User: An exposed tyrosine lies on a strand of my target, the antitoxin HicB from Actinomycetaceae. How does an 80-residue minibinder engage it?

Target: MRVMIDVKLNRSGKWWAAEVPVGDRTFYTQGRDLAEVKMMAEDVLKMCAEDETLPNPESMEVNLVLPRAFAADIAAYRSDQEAAQVAAEKSRKTQSTLVVRLRGEGVKVADIAAMLGITKGRVSQLAKA

Starting binder: MKEYNVTILEIIRYEDYVHLEMELSSEDSDEKKEFEVVISKKYYDDFEDEDGDGDGDDEEDKDIREMFPPILRQPKKRFQ

Computed backbone of the complex, before any changes:
């Protein structure tokens, strides 16, 4: 069982500033990059566990929450990336279907490769599926 | 425009970082707000060279905003 601790990040000059909520307390820390900030946030959790402020630190995981100014652009990028992945999967299925159908109609491997812009070896692989 | 005073209430040293318990106060209010800062010793800049009570050194300029700029530094705008 795992509890996520939402660590809010802000950009300040060359630093990432972080707010680490622990119970009703908020700890402020900072780092030069995201890896360092995450490490500092994890150190805050360990510190709180050692003074018994945090009863179960091993069940906690740091989630870095980017500033809102970055989040929208990153979400758009992620959405575009997923759409590209879906399109690629659809293309692979279409490609396999076409190869199987064309081989069934007696089209030679070399001609299928030329028609689809892929290698003869790839055509042979897809024909087995 | 009111300014805030920042006071270090306690310094707790660990192997790789320092835990500062801080207090933010203002002359235009009776309210005081405690907050906590954890900074890596490599960025502590010898703010306290293992001995915060150093003899005659001007360590009294302990404005955390200068040591910990991303969190405490305000732009030139005043608080409301």
């Amino acid at each position: 069982m795992r509890v996520m601790i939402d660590v809010k990040l802000n950009r300040s000059g060359k630093w990432w500033a972080a707010e680490v909520p622990v119970g009703d307390r908020t700890f402020y820390t900072q780092g030069r990059d995201l890896a360092e900030v995450k490490m500092m946030a994890e150190d805050v959790l360990k510190m709180c566990a050692e003074d018994e402020t945090l009863p179960n630190p091993e069940s906690m995981e740091v989630n870095l929450v980017l500033p809102r100014a970055f989040a929208a652009d990153i979400a758009a990028y992620r959405s575009d990336q997923e759409a590209a992945q879906v399109a690629a999967e659809k293309s692979r299925k279409t490609q396999s279907t076409l190869v199987v159908r064309l081989r069934g109609e007696g089209v030679k491997v070399a001609d299928i490769a030329a028609m689809l812009g892929i290698t003869k070896g790839r055509v042979s692989q897809l024909a087995k599926a | 425009m009111k300014e805030y005073n920042v006071t270090i209430l306690e310094i707790i040293r660990y192997e790789d970082y320092v835990h500062l318990e801080m207090e933010l106060s203002s002359e235009d209010s009776d309210e005081k707000k405690e907050f906590e800062v954890v900074i890596s010793k490599k960025y502590y800049d010898d703010f306290e060279d293992e001995d915060g009570d150093g003899d005659g050194d001007d360590e009294e300029d302990k404005d955390i905003r200068e040591m910990f700029p991303p969190i405490l530094r305000q732009p030139k705008k005043r608080f409301q």

Model: All structures and outcomes here are computed, not measured. The binder's third strand pairs with the backbone of that tyrosine, target Tyr28, while nearby side chains cover target Met40, Val44 and Met47. Each step edits the binder and is compared with the current lead.

User: What's the verdict on glutamate 36 to aspartate, valine 38 to leucine and proline 70 to phenylalanine?

Model: Binder Glu36 forms a salt bridge with target Arg25, Val38 packs against target Val44 and Met47, and Pro70 has no steady contact. Neutral: predicted binding is unchanged, so the lead stays. Aspartate keeps the bridge and leucine the packing, probably because each preserves the chemistry. Phenylalanine finds no partner.

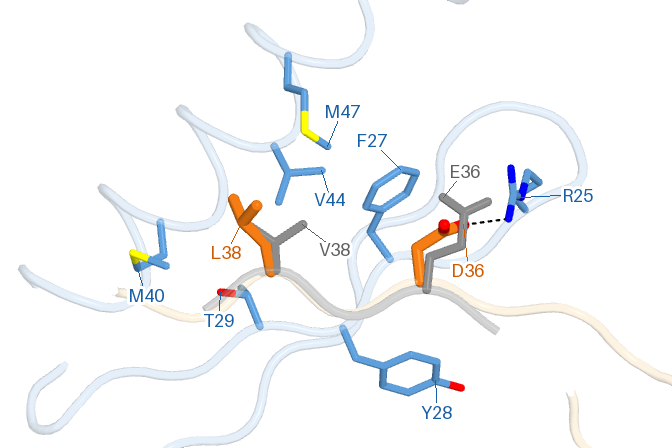
Valine 38 to leucine and glutamate 36 to aspartate near target Arg25 and Met47, with old side chains gray, new ones orange and target residues blue. In every panel, a dashed line is a polar contact in that particular model; a bond that most other predictions lack is treated as absent in the text.

User: Characterise glutamate 21 to tyrosine, tyrosine 43 to phenylalanine and phenylalanine 68 to tyrosine.

Model: Glu21 grazes target Arg25, Tyr43 contacts target Trp15 and Glu36, and Phe68 rests on target Tyr28, Thr29 and Gln30. Predicted binding is impaired. No reliable pose emerges, leaving the cause open.

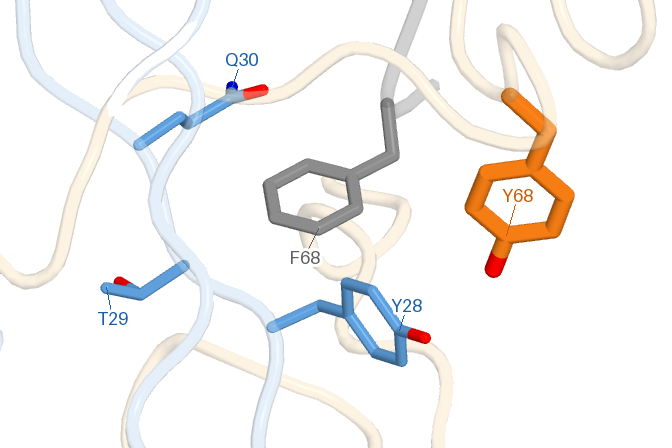
Phenylalanine 68 to tyrosine, overlaid on the earlier pose by target Tyr28, Thr29 and Gln30.

User: True or false: tyrosine 17 to serine with phenylalanine 68 to methionine strengthens binding.

Model: Tyr17 lies against target Asp43 and Met47, Phe68 against target Tyr28 through Gln30. False; predicted binding weakens. The placement is uncertain, but losing both rings may cost packing.

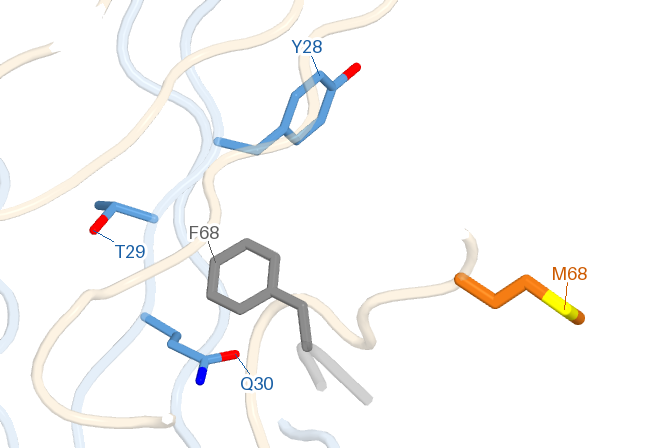
Phenylalanine 68 to methionine, overlaid on the earlier pose by target Tyr28, Thr29 and Gln30.

User: How does tyrosine 43 to aspartate affect recognition?

Model: This first-helix tyrosine touches target Trp15 and hydrogen-bonds to target Glu36. Predicted recognition improves, making this the current lead. Aspartate still touches Trp15 and bonds to target Gln30. A small polar group may fit better here, despite approaching Glu36's like charge and despite binder Lys42 losing its bridge to that glutamate.

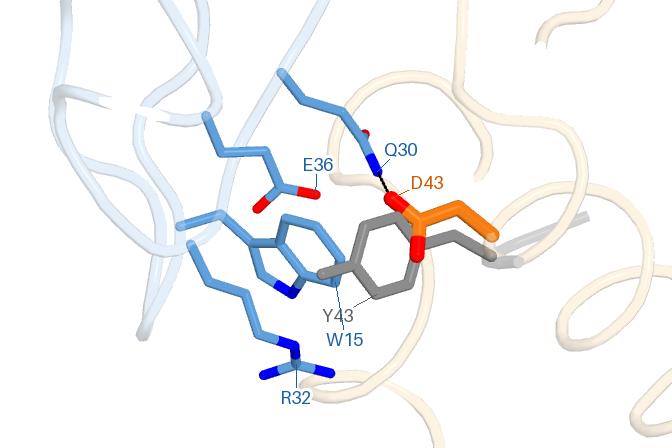
Tyrosine 43 to aspartate among target Trp15, Gln30, Arg32 and Glu36.

User: Your verdict on tyrosine 17 to asparagine, methionine 67 to lysine and proline 70 to glutamine?

Model: Tyr17 covers target Asp43 and Met47, Met67 brushes target Trp15, and Pro70 now meets target Ser12. Very unfavourable, with much weaker predicted binding. There is no dependable pose, though polar replacements plausibly sacrifice hydrophobic contact.

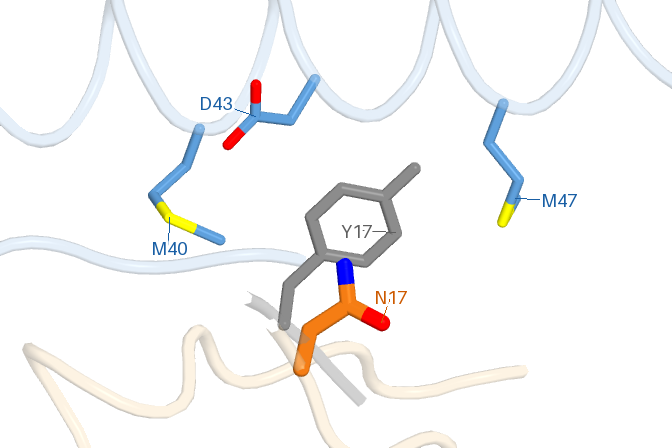
Tyrosine 17 to asparagine, overlaid on the earlier pose by target Met40, Asp43 and Met47.

User: Characterise aspartate 43 to methionine, proline 69 to glycine and arginine 73 to tyrosine.

Model: Binder Asp43 bonds to target Gln30, while Pro69 and Arg73 skim the region around target Trp15. Predicted binding is impaired. Methionine packs on Trp15 and Gln30 without the hydrogen bond, and the other two only graze target Ser12. Lost polarity may contribute, but no edit is isolated.

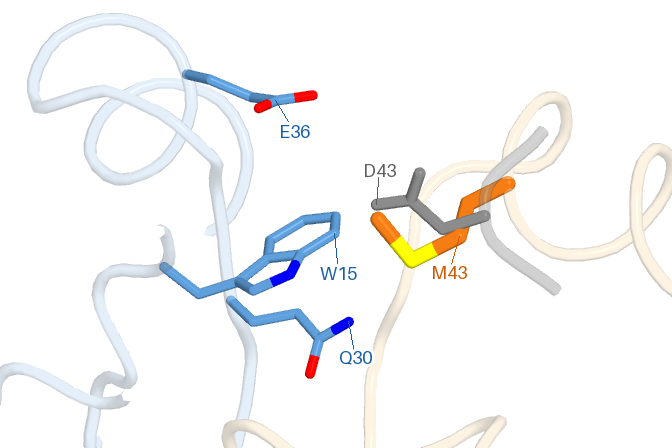
Aspartate 43 to methionine near target Trp15, Gln30 and Glu36.

User: True or false: proline 69 to arginine strengthens binding.

Model: Pro69 lightly touches target Trp15 and Gln30. False; predicted binding is essentially unchanged, and the lead stays. The pose shifts and arginine finds no steady partner, while binder Met67 gains contacts with target Ser12, Trp15 and Gln30, perhaps compensating.

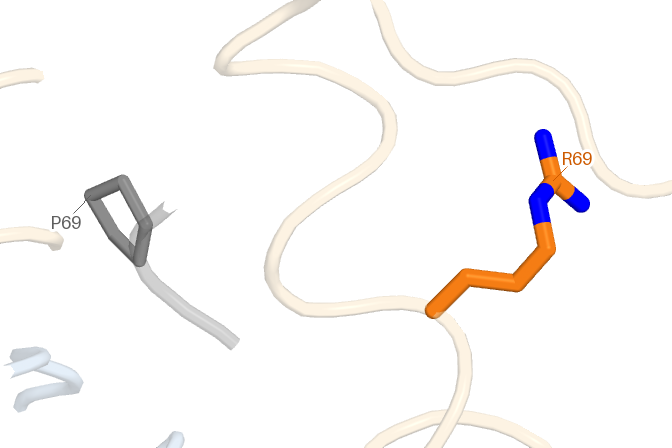
Proline 69 to arginine, with the old binder overlaid on the new pose and no target residue close enough to draw.

User: I wonder how serine 40 to valine and proline 69 to leucine affect recognition.

Model: Ser40 sits against target Met40, and Pro69 skims target Trp15 and Gln30. Predicted recognition suffers badly. Without a trustworthy pose, contacts cannot explain why.

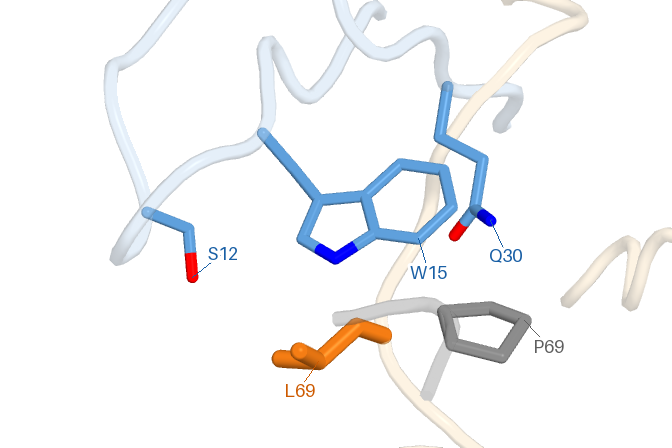
Proline 69 to leucine, overlaid on the earlier pose by target Ser12, Trp15 and Gln30.

User: What's the verdict on valine 37 to alanine and aspartate 57 to lysine?

Model: Val37, on the pairing strand, grazes target Tyr28; Asp57, in a loop, has no steady contact. Favourable: predicted binding improves, and both edits carry forward. Alanine packs on Tyr28, perhaps letting the strand settle closer, though binder Asp43 loses its bond to target Gln30. Lysine makes no lasting contact but could matter through overall charge.

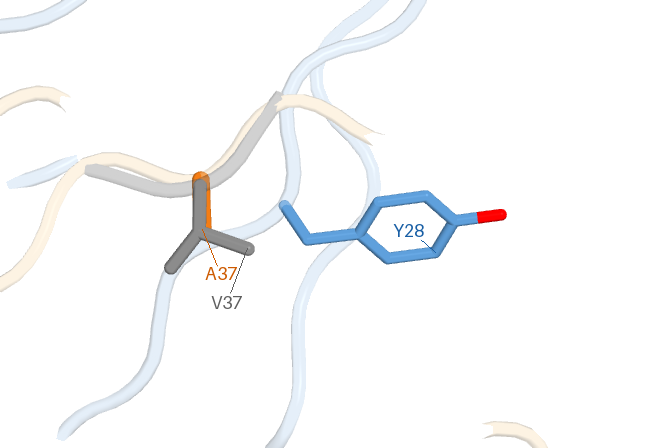
Valine 37 to alanine beside target Tyr28.

User: Characterise tyrosine 17 to phenylalanine with alanine 37 to serine.

Model: Tyr17 packs against target Asp43 and Met47, Ala37 against target Tyr28. Predicted binding is unchanged, so neither is kept. Phenylalanine retains both contacts, suggesting the ring matters more than the hydroxyl. Serine hydrogen-bonds to Tyr28's backbone.

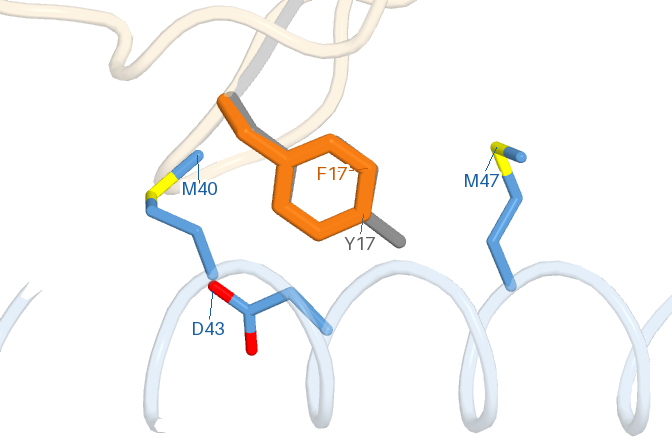
Tyrosine 17 to phenylalanine near target Met40, Asp43 and Met47.

User: True or false: tyrosine 14 to alanine, phenylalanine 35 to histidine and proline 69 to leucine strengthen binding.

Model: Tyr14 covers target Met47, Phe35 meets target Tyr28, and Pro69 brushes target Ser12. False; predicted binding is far weaker, with no credible pose. Lost aromatic packing is plausible, but Leu69 also accompanied an earlier large drop.

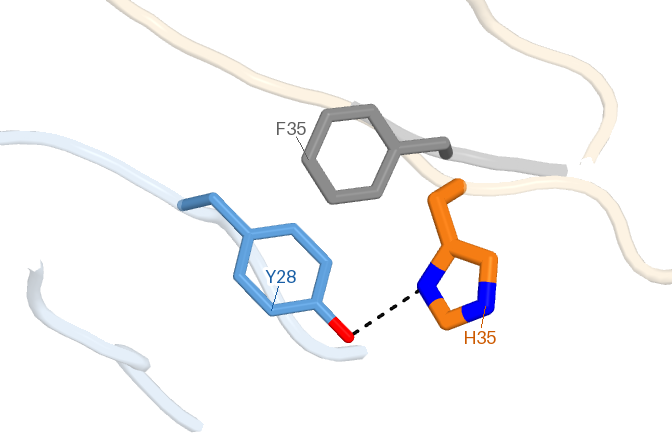
Phenylalanine 35 to histidine beside target Tyr28.

User: What happens to recognition with phenylalanine 68 to valine, proline 70 to glutamine and isoleucine 71 to valine?

Model: In the binder's second helix, Phe68 grazes target Gln30, Pro70 meets target Ser12 and Ile71 meets target Tyr28. Predicted recognition suffers greatly. The pose is unresolved, although Gln70 recurring in a large drop makes it a suspect.

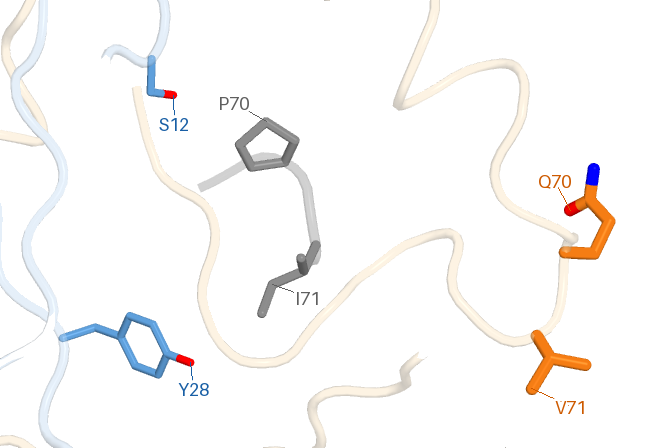
Isoleucine 71 to valine and proline 70 to glutamine, overlaid on the earlier pose by target Ser12 and Tyr28.

User: Your verdict on proline 69 to arginine, glutamine 74 to valine and proline 75 to valine?

Model: Pro69 skims target Ser12; the other two have no steady contact. Very favourable: predicted binding improves greatly, giving a new lead. Val74 packs on target Asn10, Glu19 and Tyr28, and Val75 on Tyr28, while binder Pro70 gains target Trp15 and Gln30. Arg69 only grazes Ser12 and was neutral alone earlier, so the valines probably drive the gain by burying the target's tyrosine.

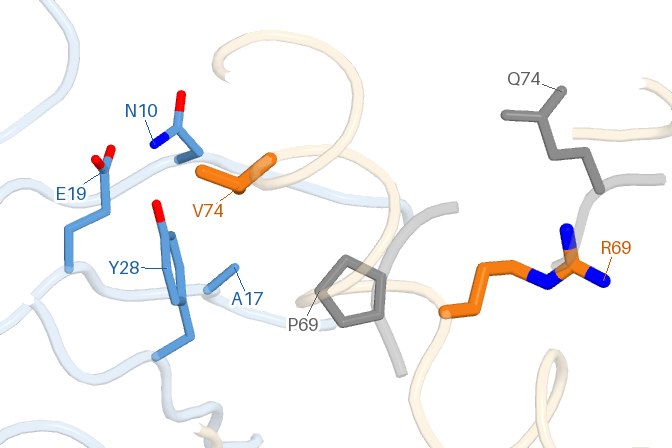
Glutamine 74 to valine and proline 69 to arginine, with the old binder overlaid on the new pose by target Asn10, Glu19 and Tyr28.

User: Characterise isoleucine 71 to alanine.

Model: Ile71 spans target Tyr28, Thr29 and Gln30. Predicted binding is unchanged, and isoleucine stays. Alanine makes a backbone hydrogen bond to Gln30, and binder Phe68 takes over packing on all three, apparently compensating.

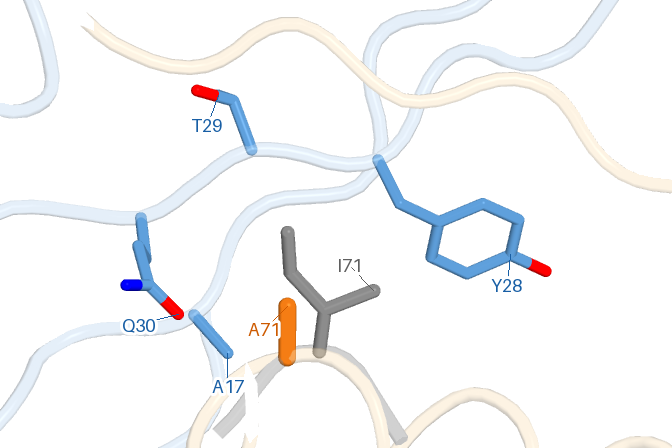
Isoleucine 71 to alanine near target Tyr28, Thr29 and Gln30.

User: True or false: tyrosine 17 to arginine, glutamate 36 to lysine and arginine 73 to leucine strengthen binding.

Model: Tyr17 contacts target Asp43 and Met47, binder Glu36 bridges to target Arg25, and Arg73 hydrogen-bonds to target Ser12. False; predicted binding is much weaker. Arg17 bridges to target Asp43 but leaves Met47, Leu73 loses the hydrogen bond, and Lys36 faces Arg25's positive charge, a likely repulsion.

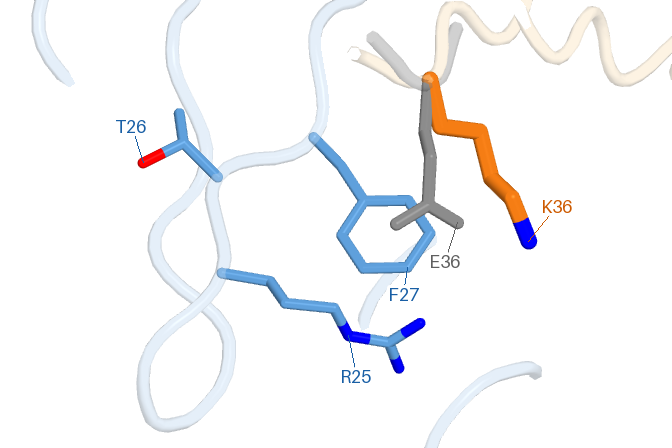
Glutamate 36 to lysine near target Arg25, Thr26 and Phe27.

User: I wonder about recognition after alanine 37 to leucine, proline 70 to phenylalanine and lysine 77 to phenylalanine.

Model: Ala37 now only brushes target Tyr28, Pro70 rests on target Trp15 and Gln30, and Lys77 grazes target Asn10. Predicted recognition suffers severely. Leu37 packs on Tyr28, Phe70 moves toward target Asn10 and Ser12, and Phe77 finds no partner. Binder Ile71 loses target Tyr28 and Thr29, suggesting added bulk displaces the helix, although Phe70 was tolerated when out of contact.

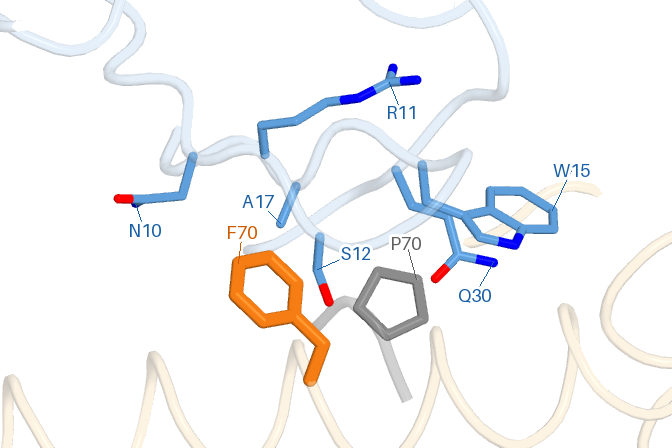
Proline 70 to phenylalanine among target Asn10, Ser12, Trp15 and Gln30.

User: What's the verdict on phenylalanine 68 to tyrosine with proline 70 to glutamate?

Model: Phe68 skims target Gln30, and Pro70 packs on target Trp15 and Gln30. Very unfavourable, with far weaker predicted binding. Neither replacement holds a contact, and binder Met67 and Ile71 lose Gln30. The added polarity may unseat the helix.

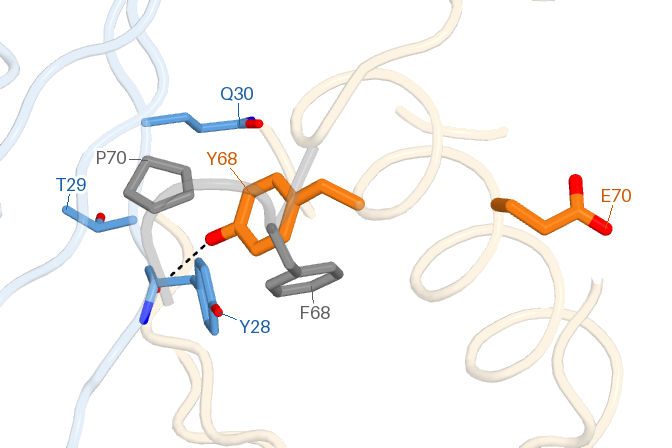
Proline 70 to glutamate and phenylalanine 68 to tyrosine, with the old binder overlaid on the new pose by target Tyr28, Thr29 and Gln30.

User: Characterise glutamate 36 to leucine.

Model: Binder Glu36 bridges to target Arg25, touches target Phe27 and pairs with target Tyr28's backbone. Predicted binding is heavily impaired. Leucine keeps the last two but loses the bridge, and binder Val38 slips off target Met47. With aspartate tolerated earlier, this lone edit points to the negative charge.

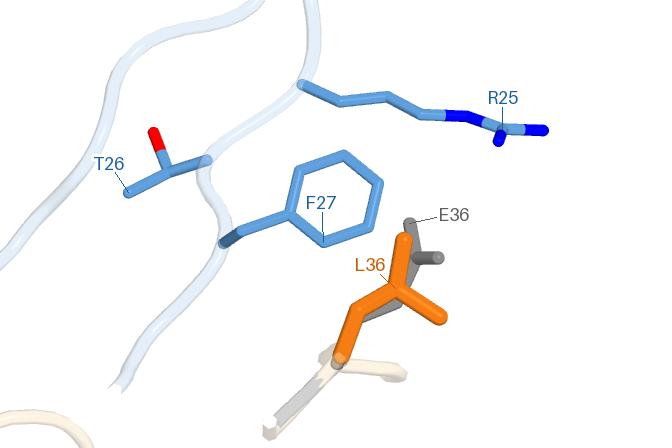
Glutamate 36 to leucine near target Arg25, Thr26 and Phe27.

User: True or false: histidine 19 to lysine, aspartate 30 to glycine and arginine 73 to glutamate strengthen binding.

Model: His19 lies on target Phe27 and Met47, Asp30 has no steady contact, and Arg73 bonds to target Ser12. False; predicted binding is essentially unchanged, so the lead stays. Lys19 keeps Met47 while nearing target Arg25's like charge, and Gly30 stays out of contact. Glu73 still bonds to Ser12, suggesting either charge serves.

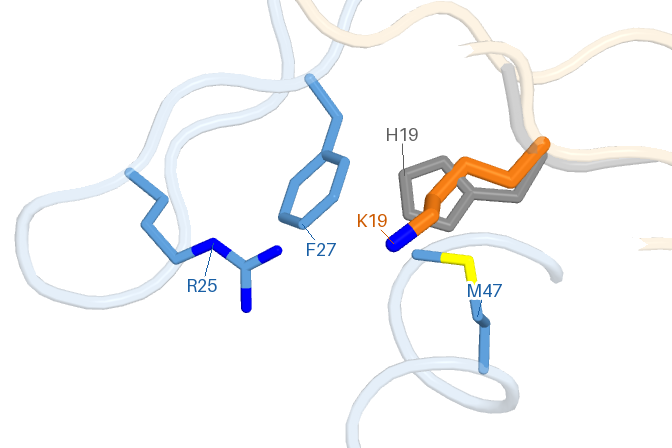
Histidine 19 to lysine near target Arg25, Phe27 and Met47.

User: Which design is best overall?

Model: The lead carrying Ala37, Asp43, Lys57, Arg69, Val74 and Val75. It is predicted to bind far better than the start, with a confidently modelled interface.

Final binder: MKEYNVTILEIIRYEDYVHLEMELSSEDSDEKKEFEAVISKKDYDDFEDEDGDGDGKDEEDKDIREMFRPILRVVKKRFQ

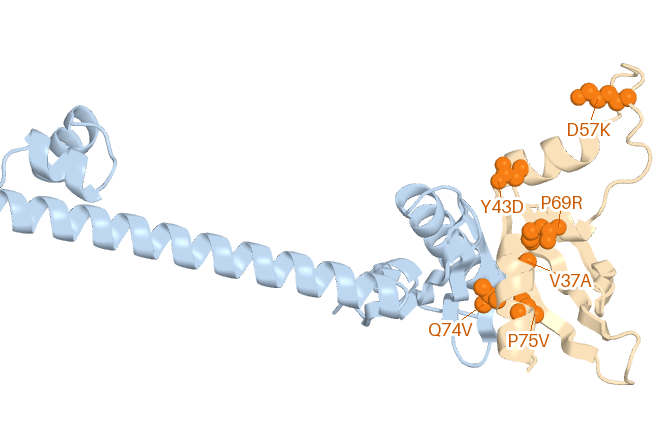
The final complex, with the target pale blue, the binder pale orange and side chains differing from the start as orange spheres.

User: What does this target want from a binder?

Model: The predictions favor a strand paired with target Tyr28, with an acid at binder position 36 facing target Arg25, a small residue at 37 and an aliphatic one at 38. They favor rings at binder 14 and 17 over target Met47, and aspartate at binder 43, which ends up bridging to target Arg32. In the second helix, they favor Pro70 against target Trp15, a hydrogen-bonding side chain at 73, and compact hydrophobic residues at 74 and 75 over target Tyr28.

The clearest thing to avoid is losing the acid at binder 36. Removing the ring at 17, putting leucine at 69, or replacing Phe68 or a packed Pro70 also looks unfavourable, though those edits always came with others.